User: The target is gluconokinase, the enzyme that phosphorylates gluconate.

Target sequence: MKLILVMGVSSSGKSTIASLLSDSFNANHTSKPSTFSTFMDADTYHPASNLAKMSSGIPLTDTDRIPWLTHINTVVKQQTSDIVVLGCSALKRGYRDILKDGVDKFVIVYLEGGEEVLRRRIEGRKGHFMKANMLTSQLATLEVPTSDEASQLITVNIDQSMESIVKEIESQLGI

Starting minibinder: SEEEIIEEIYEQVDEYLDEAEKEMPSIVIRNLRKKFRKFKKKPGVTVKDAEAFRDQILEVLISYHFV

Predicted starting complex, target first:
């Protein structure tokens, strides 16, 4: 089983790209399209303790994220599909190390954008002040992935259409 | 005025929670709204108090997306 991690800051489009990529894999393997590729969104796997902490007005820490990332890794390894496409910010190398533990093949797709491009994606959206502050914090935290972390590192610039991004990813995967 | 500034801060908190509800579990947002309602009922809220509350909410929301 291959894990493809689609990572980037929150405004990079990672969940949309991961979902579209997984849909494309299933469409191209028509004999069992629903079993060839599985899309996972990391945000849906927070443990109840993390939800309770945030509900009480307390932000999560790296200590809180370790059980969450470990749980995601466990769920990934339980999938029966040939490919799992995981949408996750995965901003730190230590997070990516947890997510990849014990998978047969690990591929990173890094959705790269200059700060100007990322801020323009937020501009004109409702809630853009919150998203701009979030982006600043995420860019300060980001540890850009390096090729030694995975069997393949695919870096794609986000200053293009979603369709072009998916096509570029597929091309680099050899599909 | 101080009251106008506080009202603007409260509008920012409402906006943050409305946007976050699109991406976060509704139980978290519902409870944060409950805390916000209780905060607004406190007597003697200053601009600094309101700013600290807004920043606390923002920090919680950012911490959800940090992975």

Where does the binder sit?

Reply: It spans two target surfaces, one around Met54 to Arg65 and another from Gly127 to Thr141, with its tail near Trp68. Every structure and outcome here is computed, not measured. Changed residues are always the binder's, and their contact partners are the target's.

User: Imagine a candidate with Leu32Ala and Ser63Ala. Leu32 grazes target Met54, Ser55 and Gly57, while Ser63 touches Pro59 and hydrogen-bonds with Leu60 and Arg65. How would affinity compare?

Reply: Predicted affinity is far lower, with no reliable pose. Losing the serine hydroxyl may matter, or Leu32 may support the binder's fold.

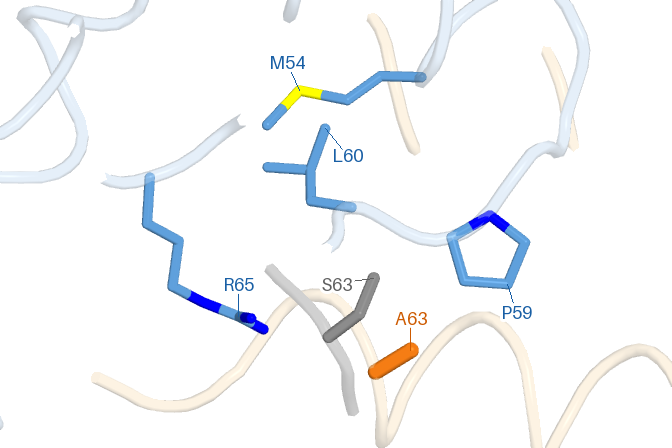
Ser63Ala near target Pro59, Leu60 and Arg65, with the old side chain gray, the new one orange and target residues blue. The close-ups each come from a single predicted structure, whose polar contacts are dashed; some don't hold up in repeat predictions, and the text doesn't count them.

User: Categorise Lys22Glu, Asn31Gly and His65Phe. Lys22 has no stable partner, Asn31 touches target Ser55, and His65 meets Met134 and Gln138.

Reply: Affinity-enhancing, by prediction, so this becomes the best design so far. Glu22 forms a salt bridge with target Lys131, Gly31 only brushes Ser55, and Phe65 keeps the histidine's contacts. Charge pairing and a greasier ring against methionine could both help.

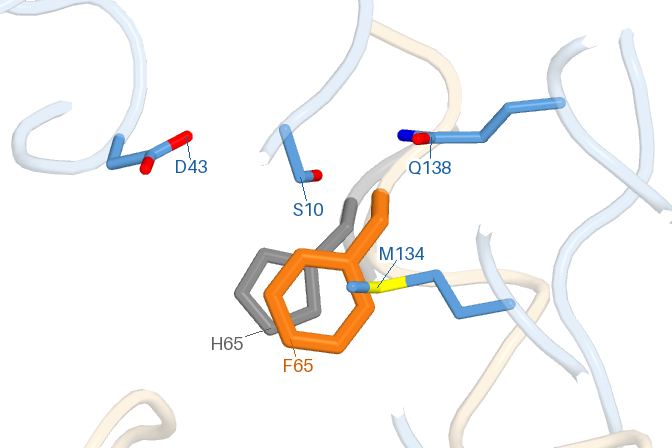
His65Phe near target Met134 and Gln138.

User: Quick check on Val28Tyr and Ser63Met: gain, loss or wash? Val28, in helix 2, rests on target Leu51 and Met54, and Ser63 bonds to Leu60's backbone.

Reply: A predicted loss. Tyr28 additionally reaches Asp43 and His46, but Met63 loses Leu60. That polar anchor may be worth more than the added bulk.

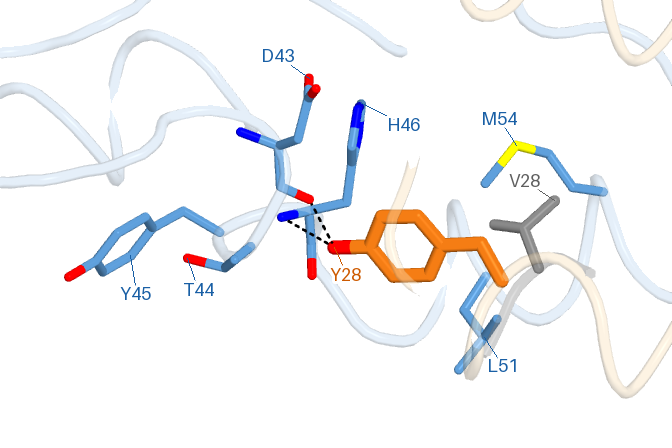
Val28Tyr near target Asp43, His46, Leu51 and Met54, with the old binder overlaid on the new pose.

User: How would Lys35Met with Val67Ser compare? Lys35 bonds to target Ser56's backbone. The terminal Val67 touches Arg65, Trp68 and Leu69 and bonds with Ser89.

Reply: Predicted affinity is roughly unchanged, so neither is kept. Met35 lies against Ser56 and Gly57 without the hydrogen bond, and Ser67 retains only Trp68. The lost contacts seem dispensable.

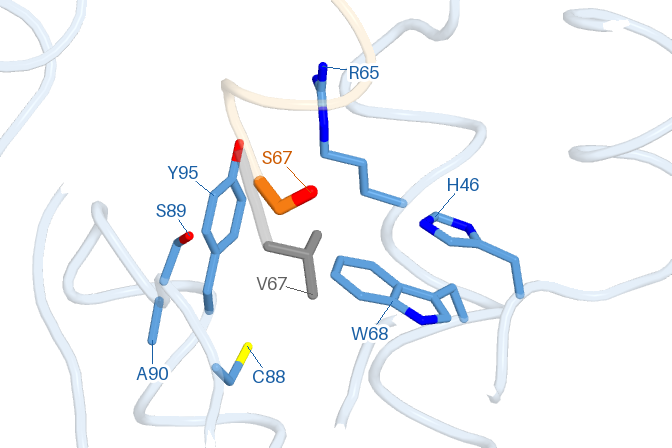
Val67Ser near target Arg65, Trp68 and Ser89.

User: Categorise Val67Ser paired instead with Ile62Lys. In helix 3, Ile62 touches target Asn133 and Met134.

Reply: Affinity-enhancing in the model, and both carry forward. Lys62 keeps Met134, while Ser67 now hydrogen-bonds to Arg65. Polar groups may suit these spots. The previous wash hints that Lys62 matters, without isolating it.

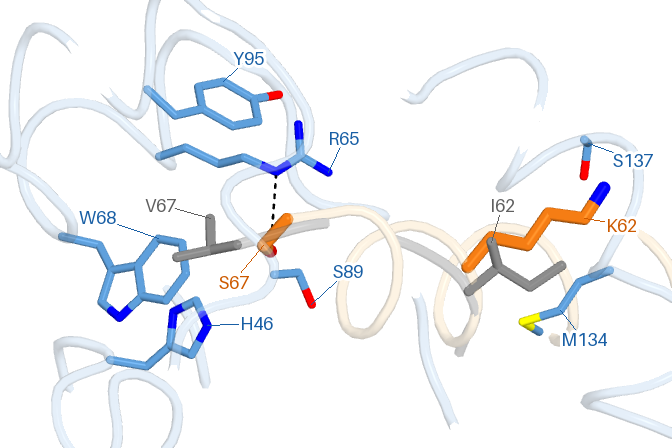
Val67Ser and Ile62Lys near target Arg65, Trp68 and Met134.

User: Glu59Lys and Val60Ala: gain, loss or wash? Glu59 touches target Pro59, and Val60 nestles among Met54, Gly57, Ile58 and Pro59.

Reply: A large predicted loss. Lys59 still touches Pro59, but Ala60 reaches only Gly57. Alanine probably underfills this hydrophobic niche, though the charge reversal could contribute.

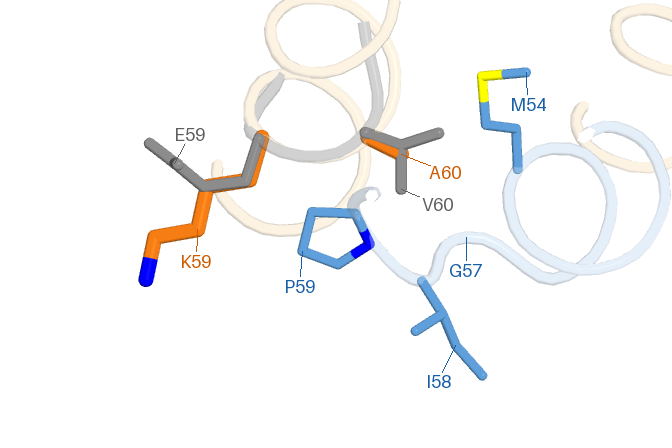
Val60Ala and Glu59Lys near target Met54, Gly57, Ile58 and Pro59.

User: Imagine Gly31Asn, Phe66Glu and Ser67Val. Gly31 skims target Ser55, Phe66 lies on Met134, Ser137 and Gln138, and Ser67 bonds to Arg65.

Reply: Expected affinity is lower. Asn31 leans on Ser55, and Glu66 trades packing for hydrogen bonds with Ser137 and Arg65. Val67 bonds backbone to backbone with Ala90 and Leu91 but loses Arg65. Binder Ile27 also loses Leu51 and Ser55, so a shift of helix 2 may be involved.

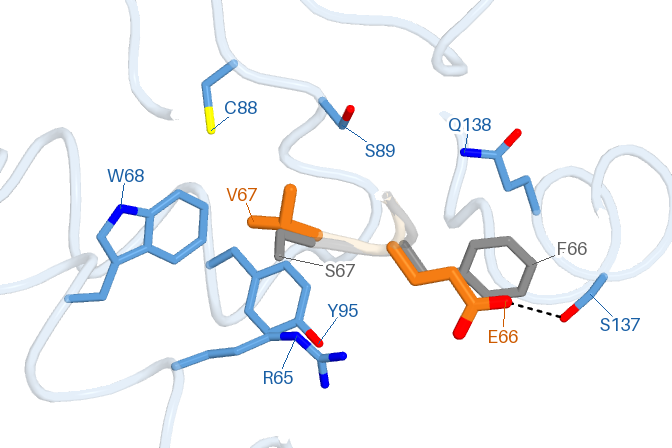
Ser67Val and Phe66Glu near target Arg65, Trp68 and Ser137.

User: Categorise Val28Lys, Gly31Gln and Val60Met. Both valines touch target Met54, and Gly31 sits beside Ser55.

Reply: Strongly affinity-reducing, by prediction, and no dependable pose emerges. All three side chains grow, and one brings charge to a greasy patch, so crowding or charge burial is plausible.

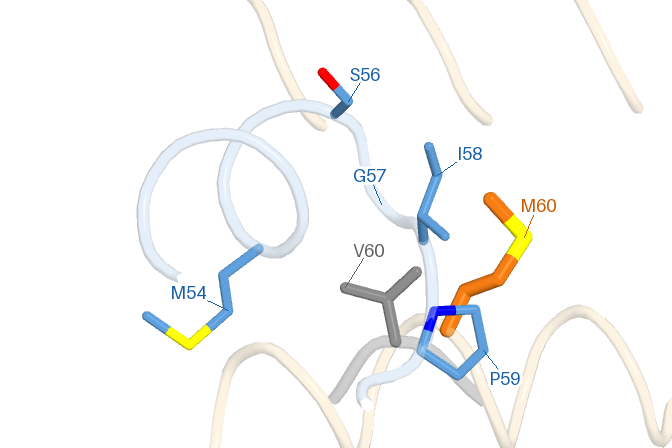
Val60Met near target Met54, Ile58 and Pro59.

User: Quick check on Glu15Gln, Lys62Arg and Phe66Asp? Glu15 touches target Phe129, Lys62 touches Met134, and Phe66 covers Met134, Ser137 and Gln138.

Reply: A predicted gain, making this the best design so far. Gln15 keeps Phe129. Arg62 retains Met134, reaches Ser137 and hydrogen-bonds to Asn133, while Asp66 bonds to Ser137. Polar partners seem to suit this target helix, although Glu66 made that bond in a losing candidate.

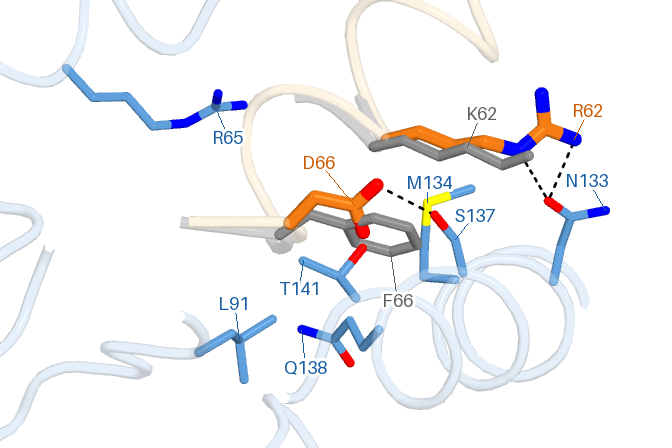
Phe66Asp and Lys62Arg near target Asn133, Met134 and Ser137.

User: How would Gln15Ala, Glu23Ile and Ser67Gly compare? Gln15 touches target Phe129, Glu23 pairs with Lys131, and Ser67 meets Arg65, Trp68 and Leu91.

Reply: Modelled affinity is comparable, and nothing is kept. Ala15 loses its contact, Ile23 merely rests on Lys131, and Gly67 makes backbone bonds with Ala90 and Leu91. Binder Glu22 takes over the salt bridge, perhaps compensating.

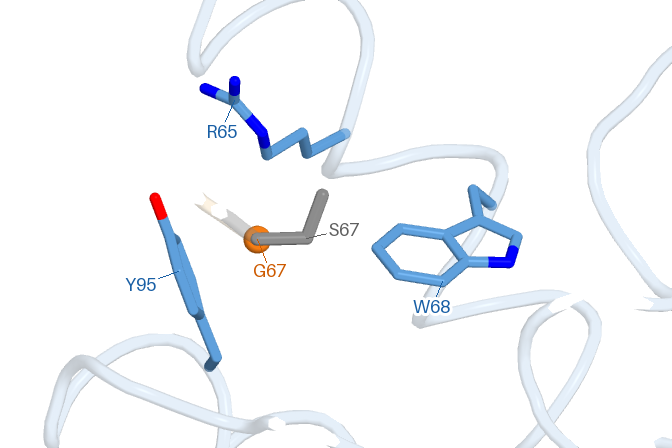
Ser67Gly near target Arg65, Trp68 and Tyr95.

User: Categorise Tyr16Ala, Arg62Gln and Phe65Tyr. Tyr16 lies on target Phe129 and Met130, Arg62 bonds to Asn133, and Phe65 meets Met130, Met134 and Gln138.

Reply: Affinity-reducing in the prediction. Ala16 loses Phe129, Gln62 loses the Asn133 bond, and Tyr65 gains Ser10 but drops its backbone bond to Gln138. Any of these losses could be responsible.

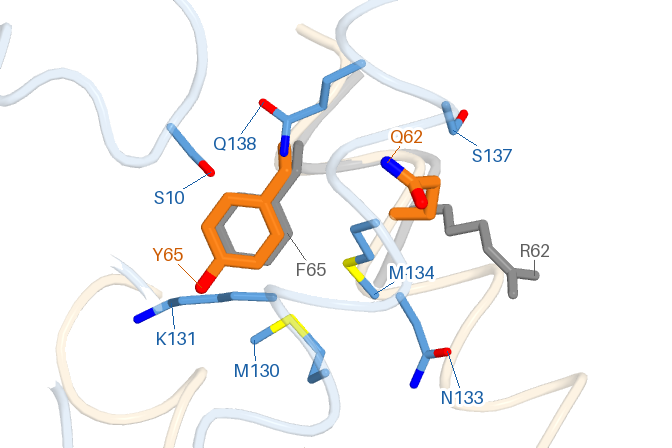
Phe65Tyr and Arg62Gln near target Ser10, Asn133, Met134 and Gln138.

User: Glu23Thr, Leu32Met and Arg62Val: gain, loss or wash? Glu23 pairs with target Lys131, Leu32 is only lightly engaged, and Arg62 spans Asn133, Met134 and Ser137.

Reply: A large predicted loss. Thr23 has no lasting contact, Met32 stays marginal, and Val62 keeps only Met134. Valine is likely too short and nonpolar to replace arginine, and Met32 may disturb the binder's own packing.

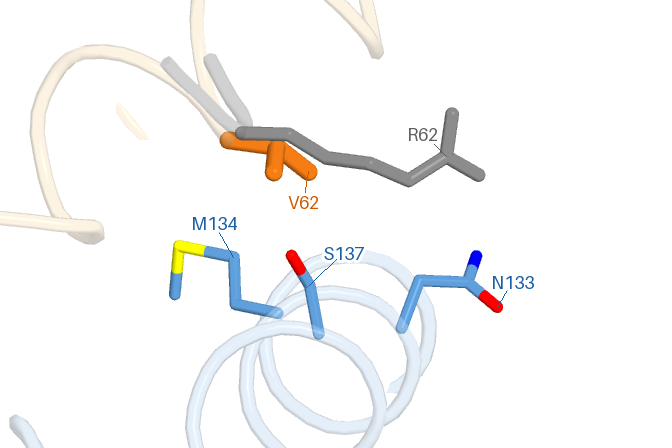
Arg62Val near target Asn133, Met134 and Ser137.

User: Imagine Tyr16Gln, Gln56Arg and Ser63Glu. Tyr16 covers target Phe129 and Met130, while Gln56 and Ser63 bond to the backbones of Gly57 and Leu60, respectively.

Reply: Predicted affinity is lower. Gln16 just grazes Met130, and Arg56 swaps its bond for contact with Pro59. Glu63 gains a salt bridge to Arg65 but loses Leu60. The new charge pair apparently cannot offset the lost ring and backbone bonds.

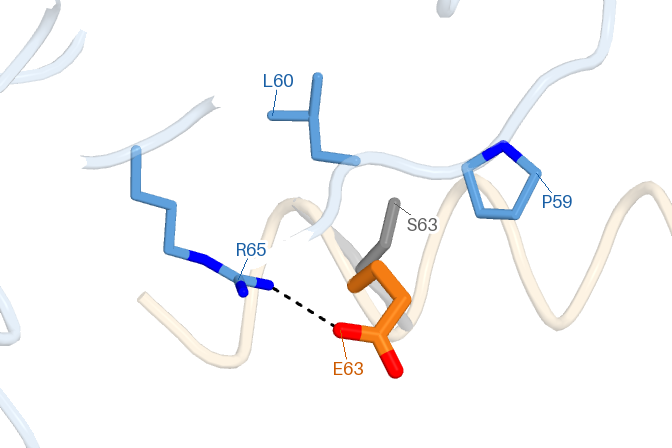
Ser63Glu near target Pro59, Leu60 and Arg65.

User: Categorise Leu32Glu and Phe65His. Leu32 hardly contacts the target, while Phe65 sits against its Met130 and Met134.

Reply: Predicted to be strongly affinity-reducing, with no trustworthy pose. The starting design holds a pose with His65, so suspicion falls on Glu32, possibly a charge inside the binder's core.

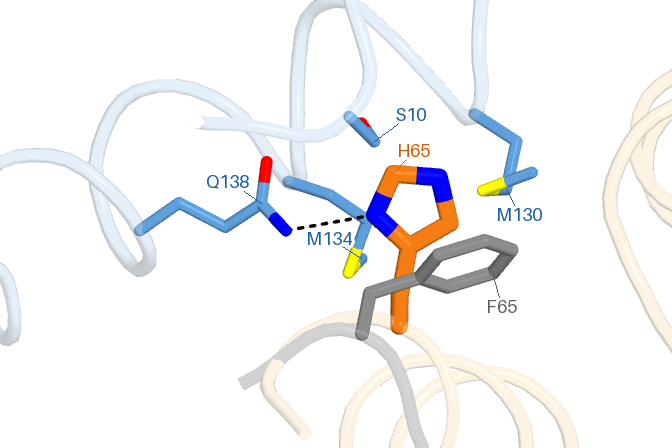
Phe65His near target Met130, Met134 and Gln138.

User: Quick check on Gln15Arg, Glu59Gln and Val60His? Gln15 touches target Phe129, Glu59 touches Pro59, and Val60 occupies the niche by Met54.

Reply: A large predicted loss. Arg15 and Gln59 lose their partners. His60 keeps the packing and adds backbone bonds to Met54 and Ile58, yet binder Val28 and Lys35 lose contacts. The larger ring may displace helix 2.

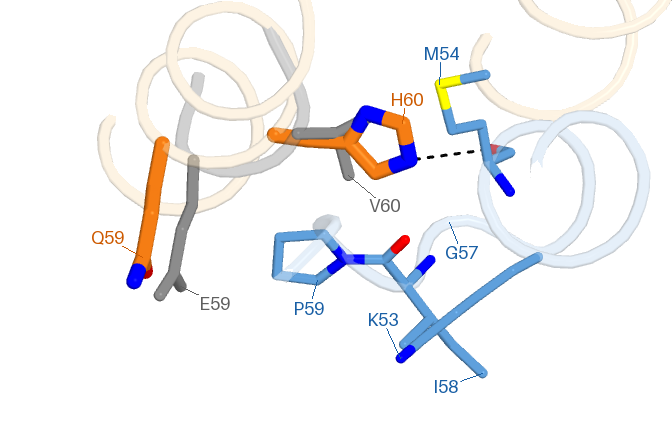
Val60His and Glu59Gln near target Met54, Ile58 and Pro59.

User: Which design is best overall?

Reply: The ninth candidate, predicted to bind far better than the start, with a confidently modelled interface. It carries Glu15Gln, Lys22Glu, Asn31Gly, Ile62Arg, His65Phe, Phe66Asp and Val67Ser.

Its sequence: SEEEIIEEIYEQVDQYLDEAEEEMPSIVIRGLRKKFRKFKKKPGVTVKDAEAFRDQILEVLRSYFDS

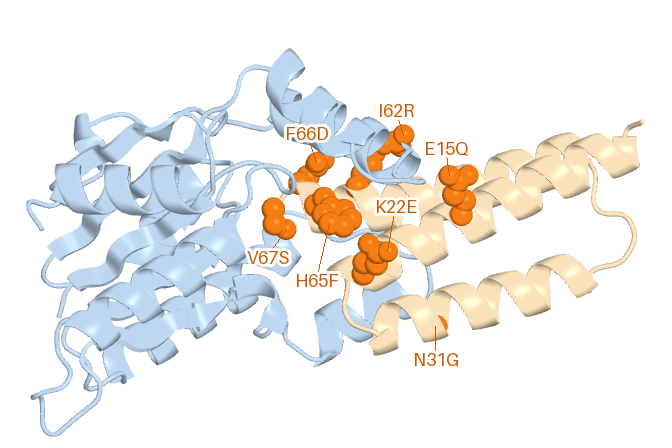
The final complex, target pale blue and binder pale orange, with side chains that differ from the start as orange spheres.

User: What does this target want from a binder?

Reply: Since changes come in groups, each preference is an inference. The predictions favor compact hydrophobic valines at binder positions 28 and 60 against target Met54, and a small hydroxyl at 63 for Leu60's backbone. They favor aromatic Tyr16 and Phe65 around target Met130, a long basic side chain at 62 for Asn133, and an acid at 22 or 23 facing Lys131. Binder Asp66 suits target Ser137, while positions 15 and 67 seem more tolerant.

They argue against resizing Val60, replacing Ser63, removing Tyr16's ring or altering Leu32, despite its slight contact with the target. Extra contacts from a bigger side chain do not ensure higher predicted affinity.